Target, a DUF2059 domain-containing protein from Flavobacteriaceae: MKKIVLLLCIFLSVNGFAQANKSDVIKLVELSGEINEFYSIADEISKQLSPNNRESFKKDMEPLLAKQKNNLISYYSQNLSQSEVENLIEFYQSPLAKKFMMVKQNYATVLSNKSEAFKAEIQGIIMKYMM

Starting binder, a 75-residue minibinder: SKETAKELGRALAKEFSGNAAMIKIVIKTLFDMIRKLENGDPEVSDMSEEQRKEMKENVKVMLLTFIASIFGLDN

Predicted structure:
């Protein structure tokens, strides 16, 4: 009876049924930068608002952003093994990953510097189809 | 029309999903358009006041639909 339960636990562990450690998944989510992108989008929206509304908007957005982070943590916990989470953490802490994140961030600056042409295209499309 | 505004807002959100830099540019552009339409800037000076008001409301609908789609709020 206890031998059967032990064999079942060993079998499940060998097949990768174990859910990843929550604190490690939280670390992975933070290292990947995915939630920081949502925070940066919310920050851009707040900059477009009147100064009187910025802090209220940020306060109202915090529960939504926290919920999105928790949903991502839950999703990764259910879809990644502990070893996969550990490997991804090691990757995101590597010099290559740090360089790639820097390169992507620098490209965002390049896009921002060229945004007038894109802005004109978007405005033109809106004027054409919304008139 | 407001329905066209919603469709375009969803299409832009789908196109730029996962691209925070482009998403921020779209947000800035739509807010800038709303301000230009409200103020009657030269780019929209050939529109009547009623045309500008209607377009402003459609751009607001597009902006709200875009933001909702980006944050996963558009069930």
């Amino acid at each position: 009876m206890k031998k059967i339960v032990l064999l079942l636990c060993i079998f499940l562990s060998v097949n990768g049924f174990a859910q990843a450690n929550k604190s490690d998944v939280i670390k992975l989510v933070e290292l990947s930068g995915e939630i920081n992108e949502f925070y940066s989008i919310a920050d851009e929206i707040s900059k477009q608002l009147s100064p009187n509304n910025r802090e209220s908007f940020k306060k109202d957005m915090e529960p939504l952003l926290a919920k999105q982070k928790n949903n991502l943590i839950s999703y990764y916990s259910q879809n990644l093994s502990q070893s996969e989470v550990e490997n991804l953490i090691e990757f995101y802490q590597s010099p290559l990953a740090k360089k790639f994140m820097m390169v992507k961030q620098n490209y965002a600056t390049v896009l921002s510097n060229k945004s007038e042409a894109f802005k004109a295209e978007i405005q033109g499309i809106i004027m054409k189809y919304m008139m | 029309s407001k329905e066209t505004a919603k469709e375009l807002g969803r299409a832009l959100a789908k196109e730029f999903s996962g691209n925070a830099a482009m998403i921020k540019i779209v947000i800035k552009t739509l807010f800038d358009m709303i301000r230009k339409l409200e103020n009657g800037d030269p780019e929209v000076s050939d529109m009547s006041e009623e045309q500008r008001k209607e377009m402003k409301e459609n751009v607001k609908v597009m902006l709200l639909t875009f933001i909702a789609s980006i944050f996963g709020l558009d069930n």

The site was largely helical. One side presented target Phe38, Ile41, Ile45, Met61, Leu64 and Leu65, and the other a hydrophobic strip running from Leu111 through Phe118, Ile122 and Ile126 to Met130. Binder helix 2 touched both sides, passing target Glu44 and Lys119, while helices 1 and 3 added further contacts. All structures and outcomes here were computed, not measured. Each design was made from the best sequence so far, called the parent sequence.

## Design 1: D32E/V61L

For D32E/V61L, predicted binding stayed about level with the parent sequence. Binder Glu32 kept the salt bridge that aspartate had made with target Lys119, though not the packing. Binder position 61, on helix 3, had no steady target contact as valine or leucine. Neither substitution was kept.

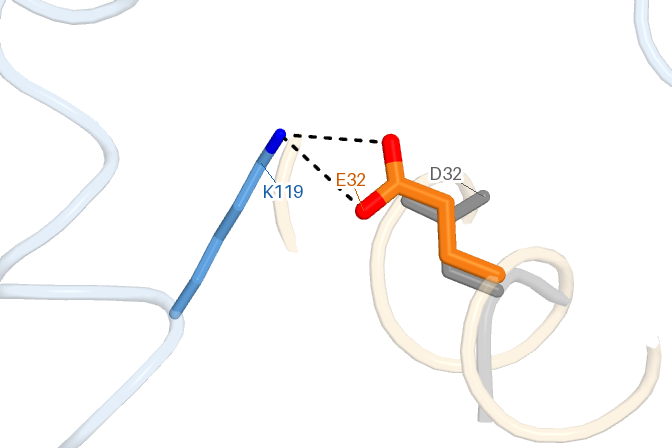
D32E beside target Lys119, with the old side chain gray, the new one orange and the target blue. In every panel, a dashed line is a polar contact in that particular model; the text follows the consensus of the predictions, so the two can differ.

## Design 2: L8M/V61A

L8M/V61A was predicted to roughly preserve affinity. Binder Leu8, on helix 1, had rested against target Ile126, whereas methionine only grazed Ile126 and Met130. Binder Ala61 formed no lasting target contact. The looser packing seemed tolerable, and the parent sequence stood.

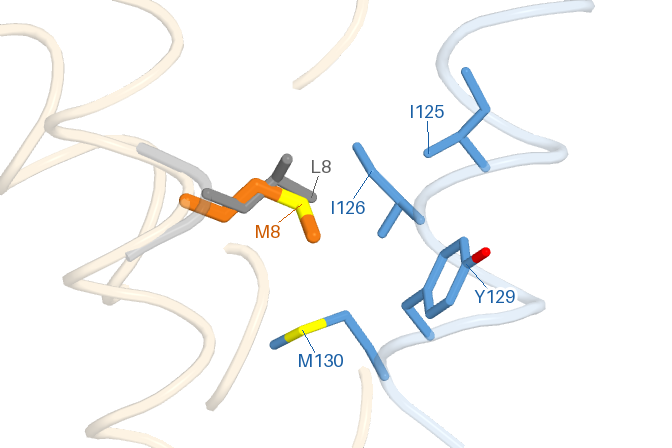
L8M with target Ile125, Ile126, Tyr129 and Met130.

## Design 3: V26Q/K28L

Computationally, the binder carrying V26Q/K28L bound less well than the parent sequence. On helix 2, Val26 had packed against target Phe118, while glutamine only brushed Ile122. Binder Leu28 still touched target Glu44 and reached Gln48, but could not hydrogen-bond to either through its side chain. Either mismatch in polarity could explain the loss, and both substitutions were dropped.

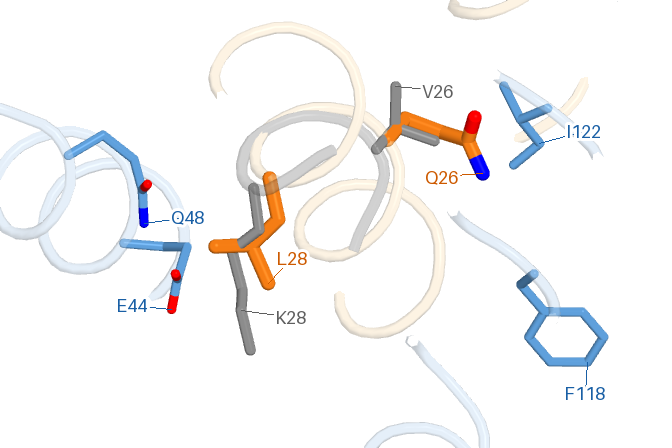
V26Q/K28L with target Glu44, Gln48, Phe118 and Ile122.

## Design 4: S1Y/K24N

Swapping in S1Y/K24N gave a much weaker predicted binder, which was discarded. Binder Lys24 had lain against target Ile41 and Glu44; asparagine kept Glu44 and hydrogen-bonded to Ser40, but left Ile41. Binder Tyr1 lost serine's faint contact with target Met130. Binder Ala20 also left target Ile41, and binder Asp32 lost its salt bridge. Shortening and neutralizing the lysine may have mattered, though its effect was not isolated.

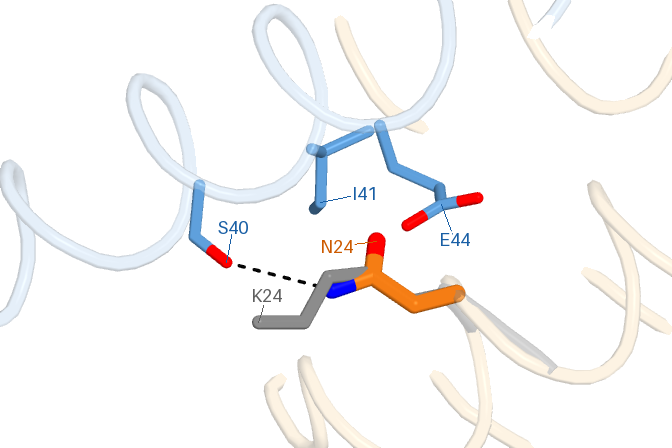
K24N with target Ser40, Ile41 and Glu44.

## Design 5: T29I

With T29I, the binder ranked alongside the parent sequence in predicted binding. Both side chains at this helix 2 position touched target Lys119 and Ile122, and isoleucine traded Gln123 for Phe118. The more hydrophobic contact brought no evident benefit, so threonine stayed.

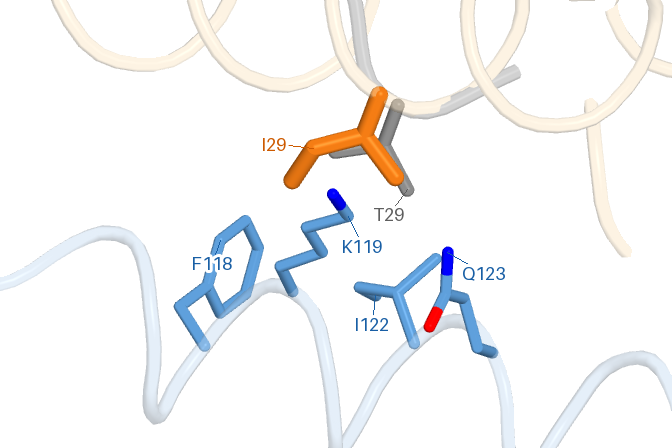
T29I with target Phe118, Lys119, Ile122 and Gln123.

## Design 6: K28Q

For K28Q, predicted binding improved over the parent sequence. Binder Lys28 had simply rested on target Glu44, whereas glutamine packed against and hydrogen-bonded to both Glu44 and Lys119. A neutral amide can donate to a carboxylate and accept from a lysine, which probably suited this spot between opposite charges. Binder Lys24 left target Ile41 but gained a hydrogen bond to Ser40, and binder Lys36 gained one to target Gln123. K28Q was carried forward.

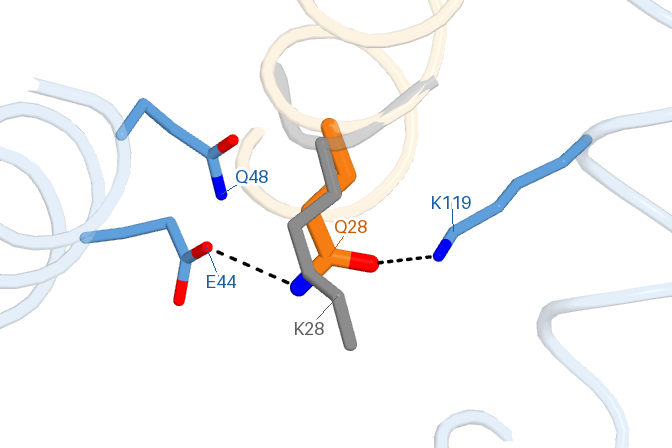
K28Q with target Glu44, Gln48 and Lys119.

## Design 7: I67M

I67M was modelled as leaving affinity about the same. On binder helix 3, methionine covered target Ile45 as isoleucine had, suggesting that either hydrophobic side chain would serve. The parent sequence kept Ile67.

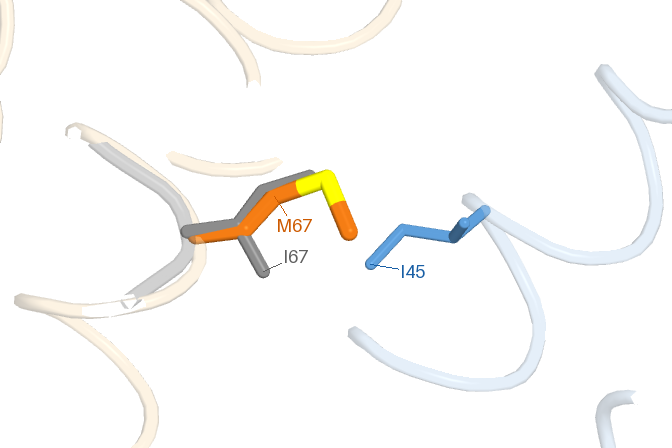
I67M beside target Ile45.

## Design 8: L12F/D32E

In the computation, the binder carrying L12F/D32E bound more favorably than the parent sequence. On helix 1, Leu12 had lacked steady target contact, but the larger phenylalanine reached target Ile122 and Ile125. Binder Leu8 also gained target Met130. Binder Glu32 retained the salt bridge to target Lys119 and added packing against it, although it approached the like-charged Glu116.

Since D32E had brought no gain alongside V61L, the ring's new hydrophobic contacts were the likelier cause, but L12F was not tested alone. Both substitutions joined K28Q in the parent sequence.

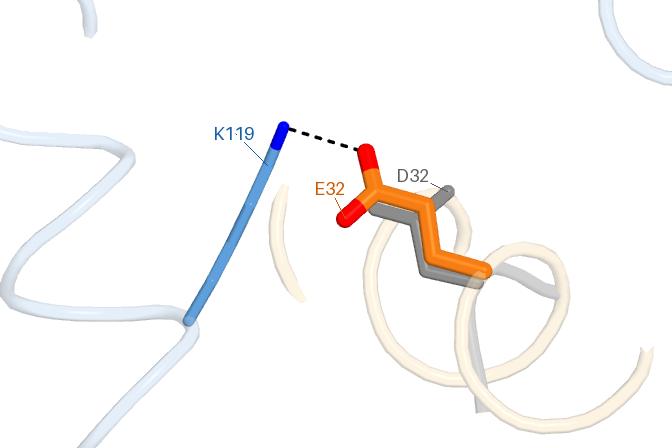
D32E beside target Lys119.

## Design 9: M22Y/I67R

Introducing M22Y/I67R left the binder weaker in the prediction, and neither substitution was retained. Binder Tyr22 touched target Leu111 and Phe118 as methionine had, and binder Arg67 still met target Ile45. Elsewhere, binder Ala21 lost target Leu111, and binder Phe71 lost target Leu64, though other contacts formed. The contacts gave no clear explanation; placing a hydroxyl or a charge against hydrophobic surface may have been costly.

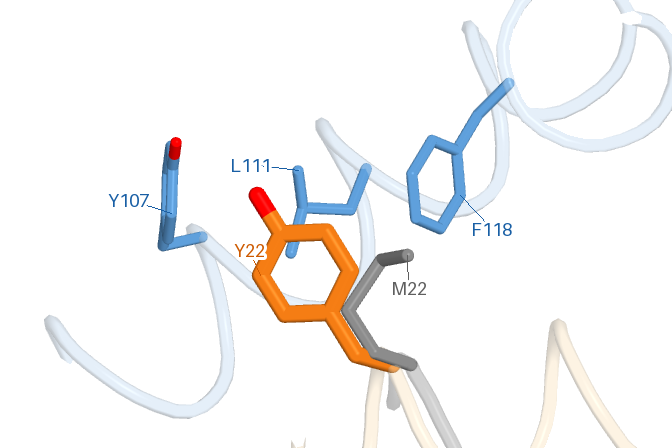
M22Y with target Tyr107, Leu111 and Phe118.

## Design 10: Q28K/M62V

With Q28K/M62V, the binder was expected to bind less well than the parent sequence. Restoring binder Lys28 removed the hydrogen bonds to target Glu44 and Lys119 and put a positive charge near the latter. On helix 3, binder Met62 had covered target Ile126 and Met130, while the shorter valine scarcely reached Met130. Both changes plausibly contributed, and neither was kept.

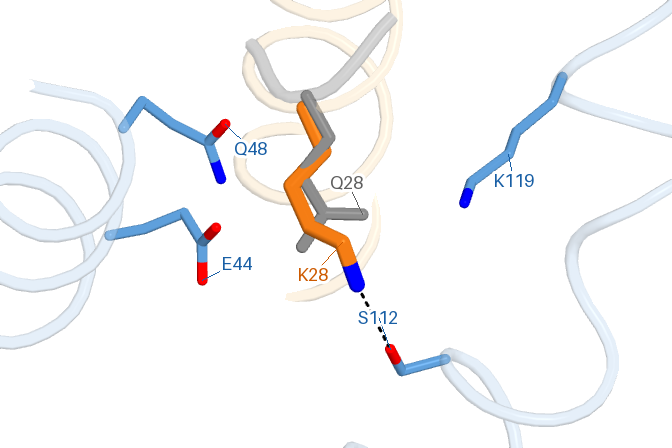
Q28K with target Glu44, Gln48, Ser112 and Lys119.

## Design 11: I25H

For I25H, predicted binding deteriorated. Histidine on binder helix 2 kept isoleucine's contacts with target Ser115 and Phe118 and added a hydrogen bond to the Leu111 backbone. One turn away, however, binder Ala21 lost target Ala108 and Leu111. The new bond apparently did not repay that loss or the cost of burying a polar ring, so Ile25 remained.

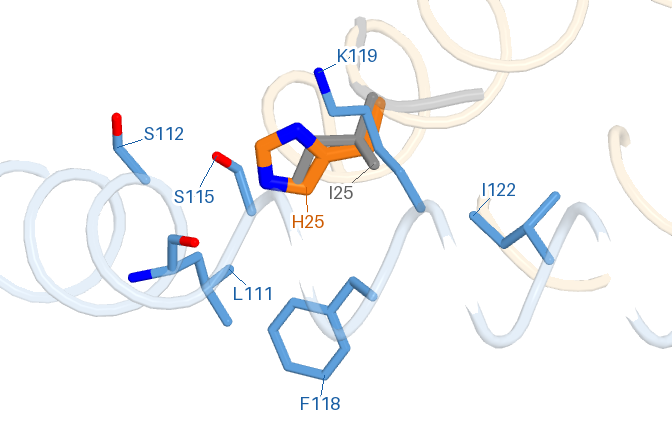
I25H with target Leu111, Ser112, Ser115, Phe118, Lys119 and Ile122.

## Design 12: M33Y/F71E

M33Y/F71E was predicted to lower affinity sharply and was set aside. Binder Phe71, on helix 3, had nestled among target Phe38, Ile41, Ala42, Met61, Leu64 and Leu65. Glutamate lost all that packing, keeping only the backbone hydrogen bond with target Gln68. Binder Tyr33 held methionine's contacts with target Gln123 and Ile126 but lost Met127. Offering a charge to a hydrophobic pocket was probably the larger problem, although the substitutions were not separated.

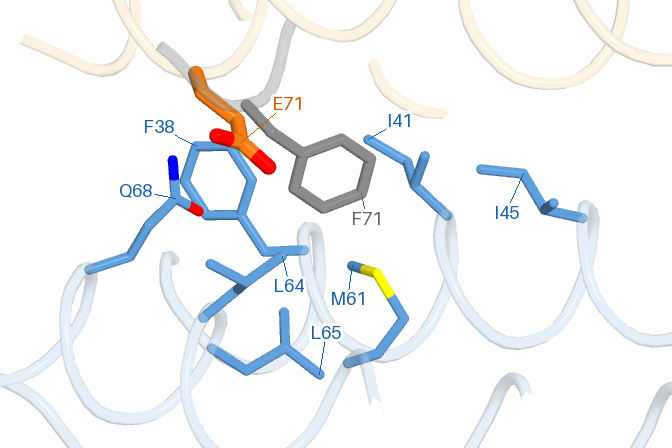
F71E with target Phe38, Ile41, Ile45, Met61, Leu64, Leu65 and Gln68.

## Design 13: Q28K/I70V

As modelled, the binder carrying Q28K/I70V bound less favorably than the parent sequence, which stayed in place. Binder Lys28 touched target Glu44 and Lys119 without glutamine's hydrogen bonds, again bringing like charges together. The hydrogen bonds from binder Lys24 and Lys36 also disappeared. Binder Val70 preserved isoleucine's contact with target Ile41, making the lysine the stronger suspect.

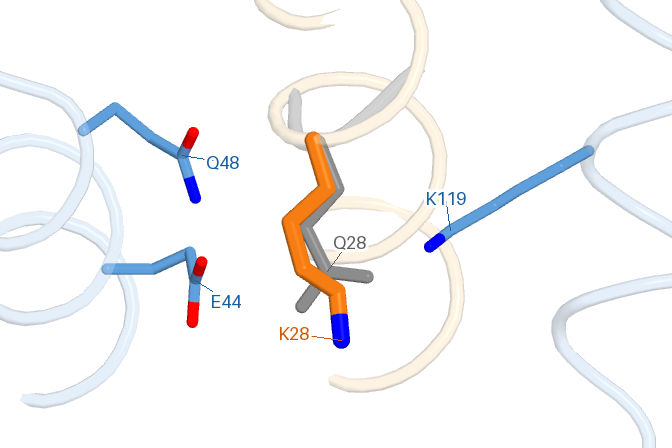
Q28K with target Glu44, Gln48 and Lys119.

## Design 14: A21G/F71L

Swapping in A21G/F71L produced a weaker predicted binder, which was not adopted. Binder Leu71 retained target Phe38, Ile41 and the backbone bond with Gln68, but lost Ala42, Met61, Leu64 and Leu65. Binder Ala21 had sat against target Ala108 and Leu111, whereas glycine only skimmed Leu111. Leucine may have underfilled the pocket, while glycine gave up packing and could have destabilized helix 2.

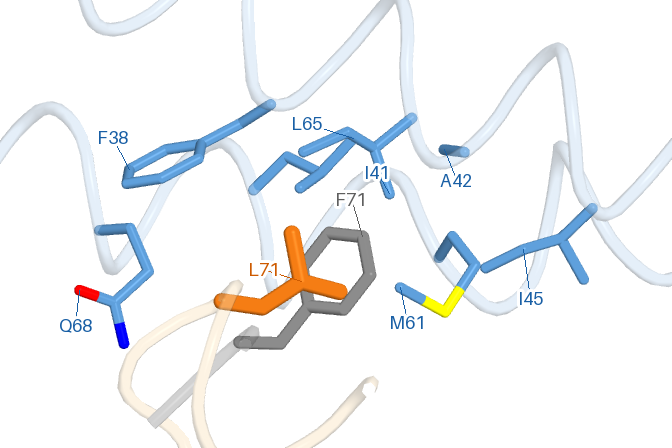
F71L with target Phe38, Ile41, Ala42, Ile45, Met61, Leu65 and Gln68.

## Design 15: L8M/F12L

With L8M/F12L, predicted binding fell below that of the parent sequence, which was retained. Returning binder position 12 to leucine removed the packing against target Ile122 and Ile125. Binder Met8 kept target Tyr129 and exchanged Met130 for Ile126. Because L8M had been tolerated alongside V61A, the missing ring was the more probable cause.

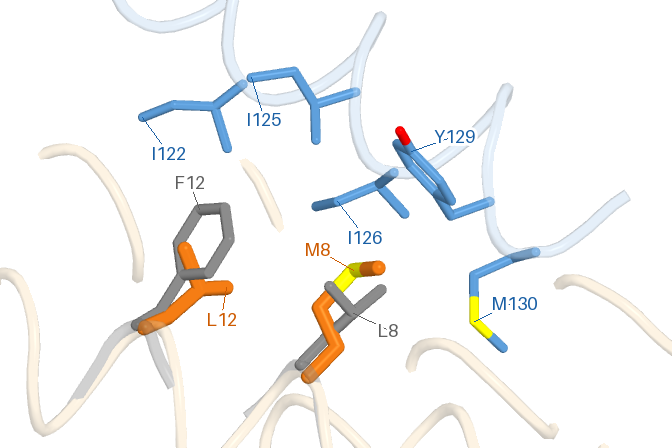
L8M/F12L with target Ile122, Ile125, Ile126, Tyr129 and Met130.

## Design 16: F12R

For F12R, predicted binding deteriorated greatly, and the substitution was rejected. Binder Arg12 lost target Ile122 and only grazed Ile125. Binder Leu8 also lost target Met130, and binder Ala21 lost target Leu111. The Leu12 design had surrendered the ring's contacts with a smaller penalty, suggesting an added cost for a charge beside this hydrophobic strip.

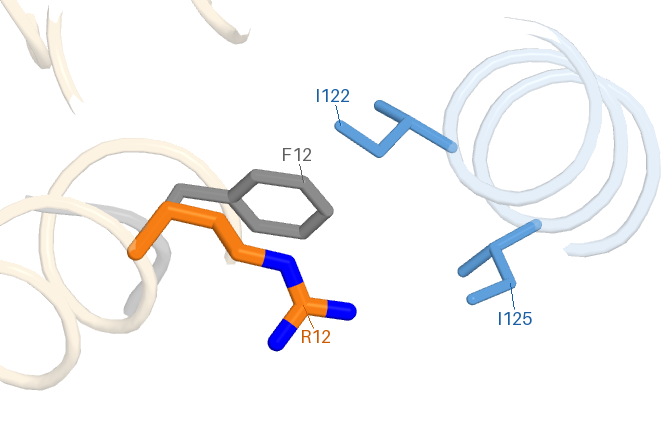
F12R with target Ile122 and Ile125.

## Final sequence and target preferences

The best sequence was design 8, carrying L12F/K28Q/D32E relative to the start: SKETAKELGRAFAKEFSGNAAMIKIVIQTLFEMIRKLENGDPEVSDMSEEQRKEMKENVKVMLLTFIASIFGLDN

It was predicted to bind far better than the starting binder, and its interface was modelled with confidence.

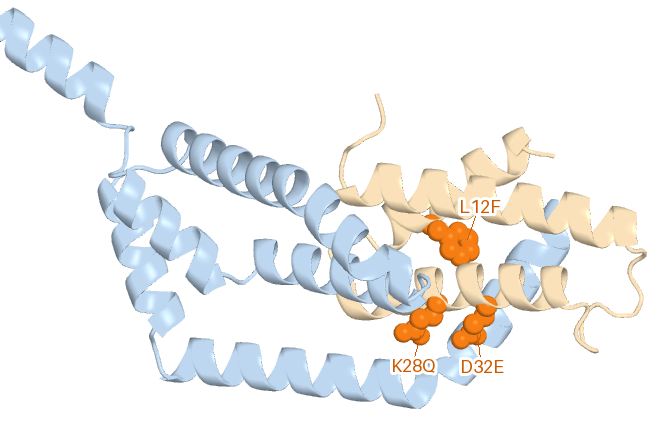
The final complex, with the target pale blue, the binder pale orange and the L12F/K28Q/D32E side chains as orange spheres.

The predictions favored an aromatic anchor on each side of the site: binder Phe12 against target Ile122 and Ile125, and binder Phe71 in the pocket around target Phe38, Met61 and Leu65. The evidence for Phe71 came only from paired substitutions. On helix 2, they favored a neutral amide at binder position 28, bridging target Glu44 and Lys119, and hydrophobic Ile25 against target Phe118.

Either acidic residue at binder position 32 could pair with target Lys119. Binder position 29 tolerated threonine or isoleucine, and position 67 isoleucine or methionine. Binder Ala21, Met22, Lys24, Val26, Met33 and Met62 looked worth preserving, though none was tested alone.

The predictions disfavored designs that put charge against hydrophobic surface at binder positions 12, 67 or 71, shrank either aromatic anchor, or placed lysine at 28. They also disfavored histidine at 25, where an added hydrogen bond came at the expense of neighboring packing.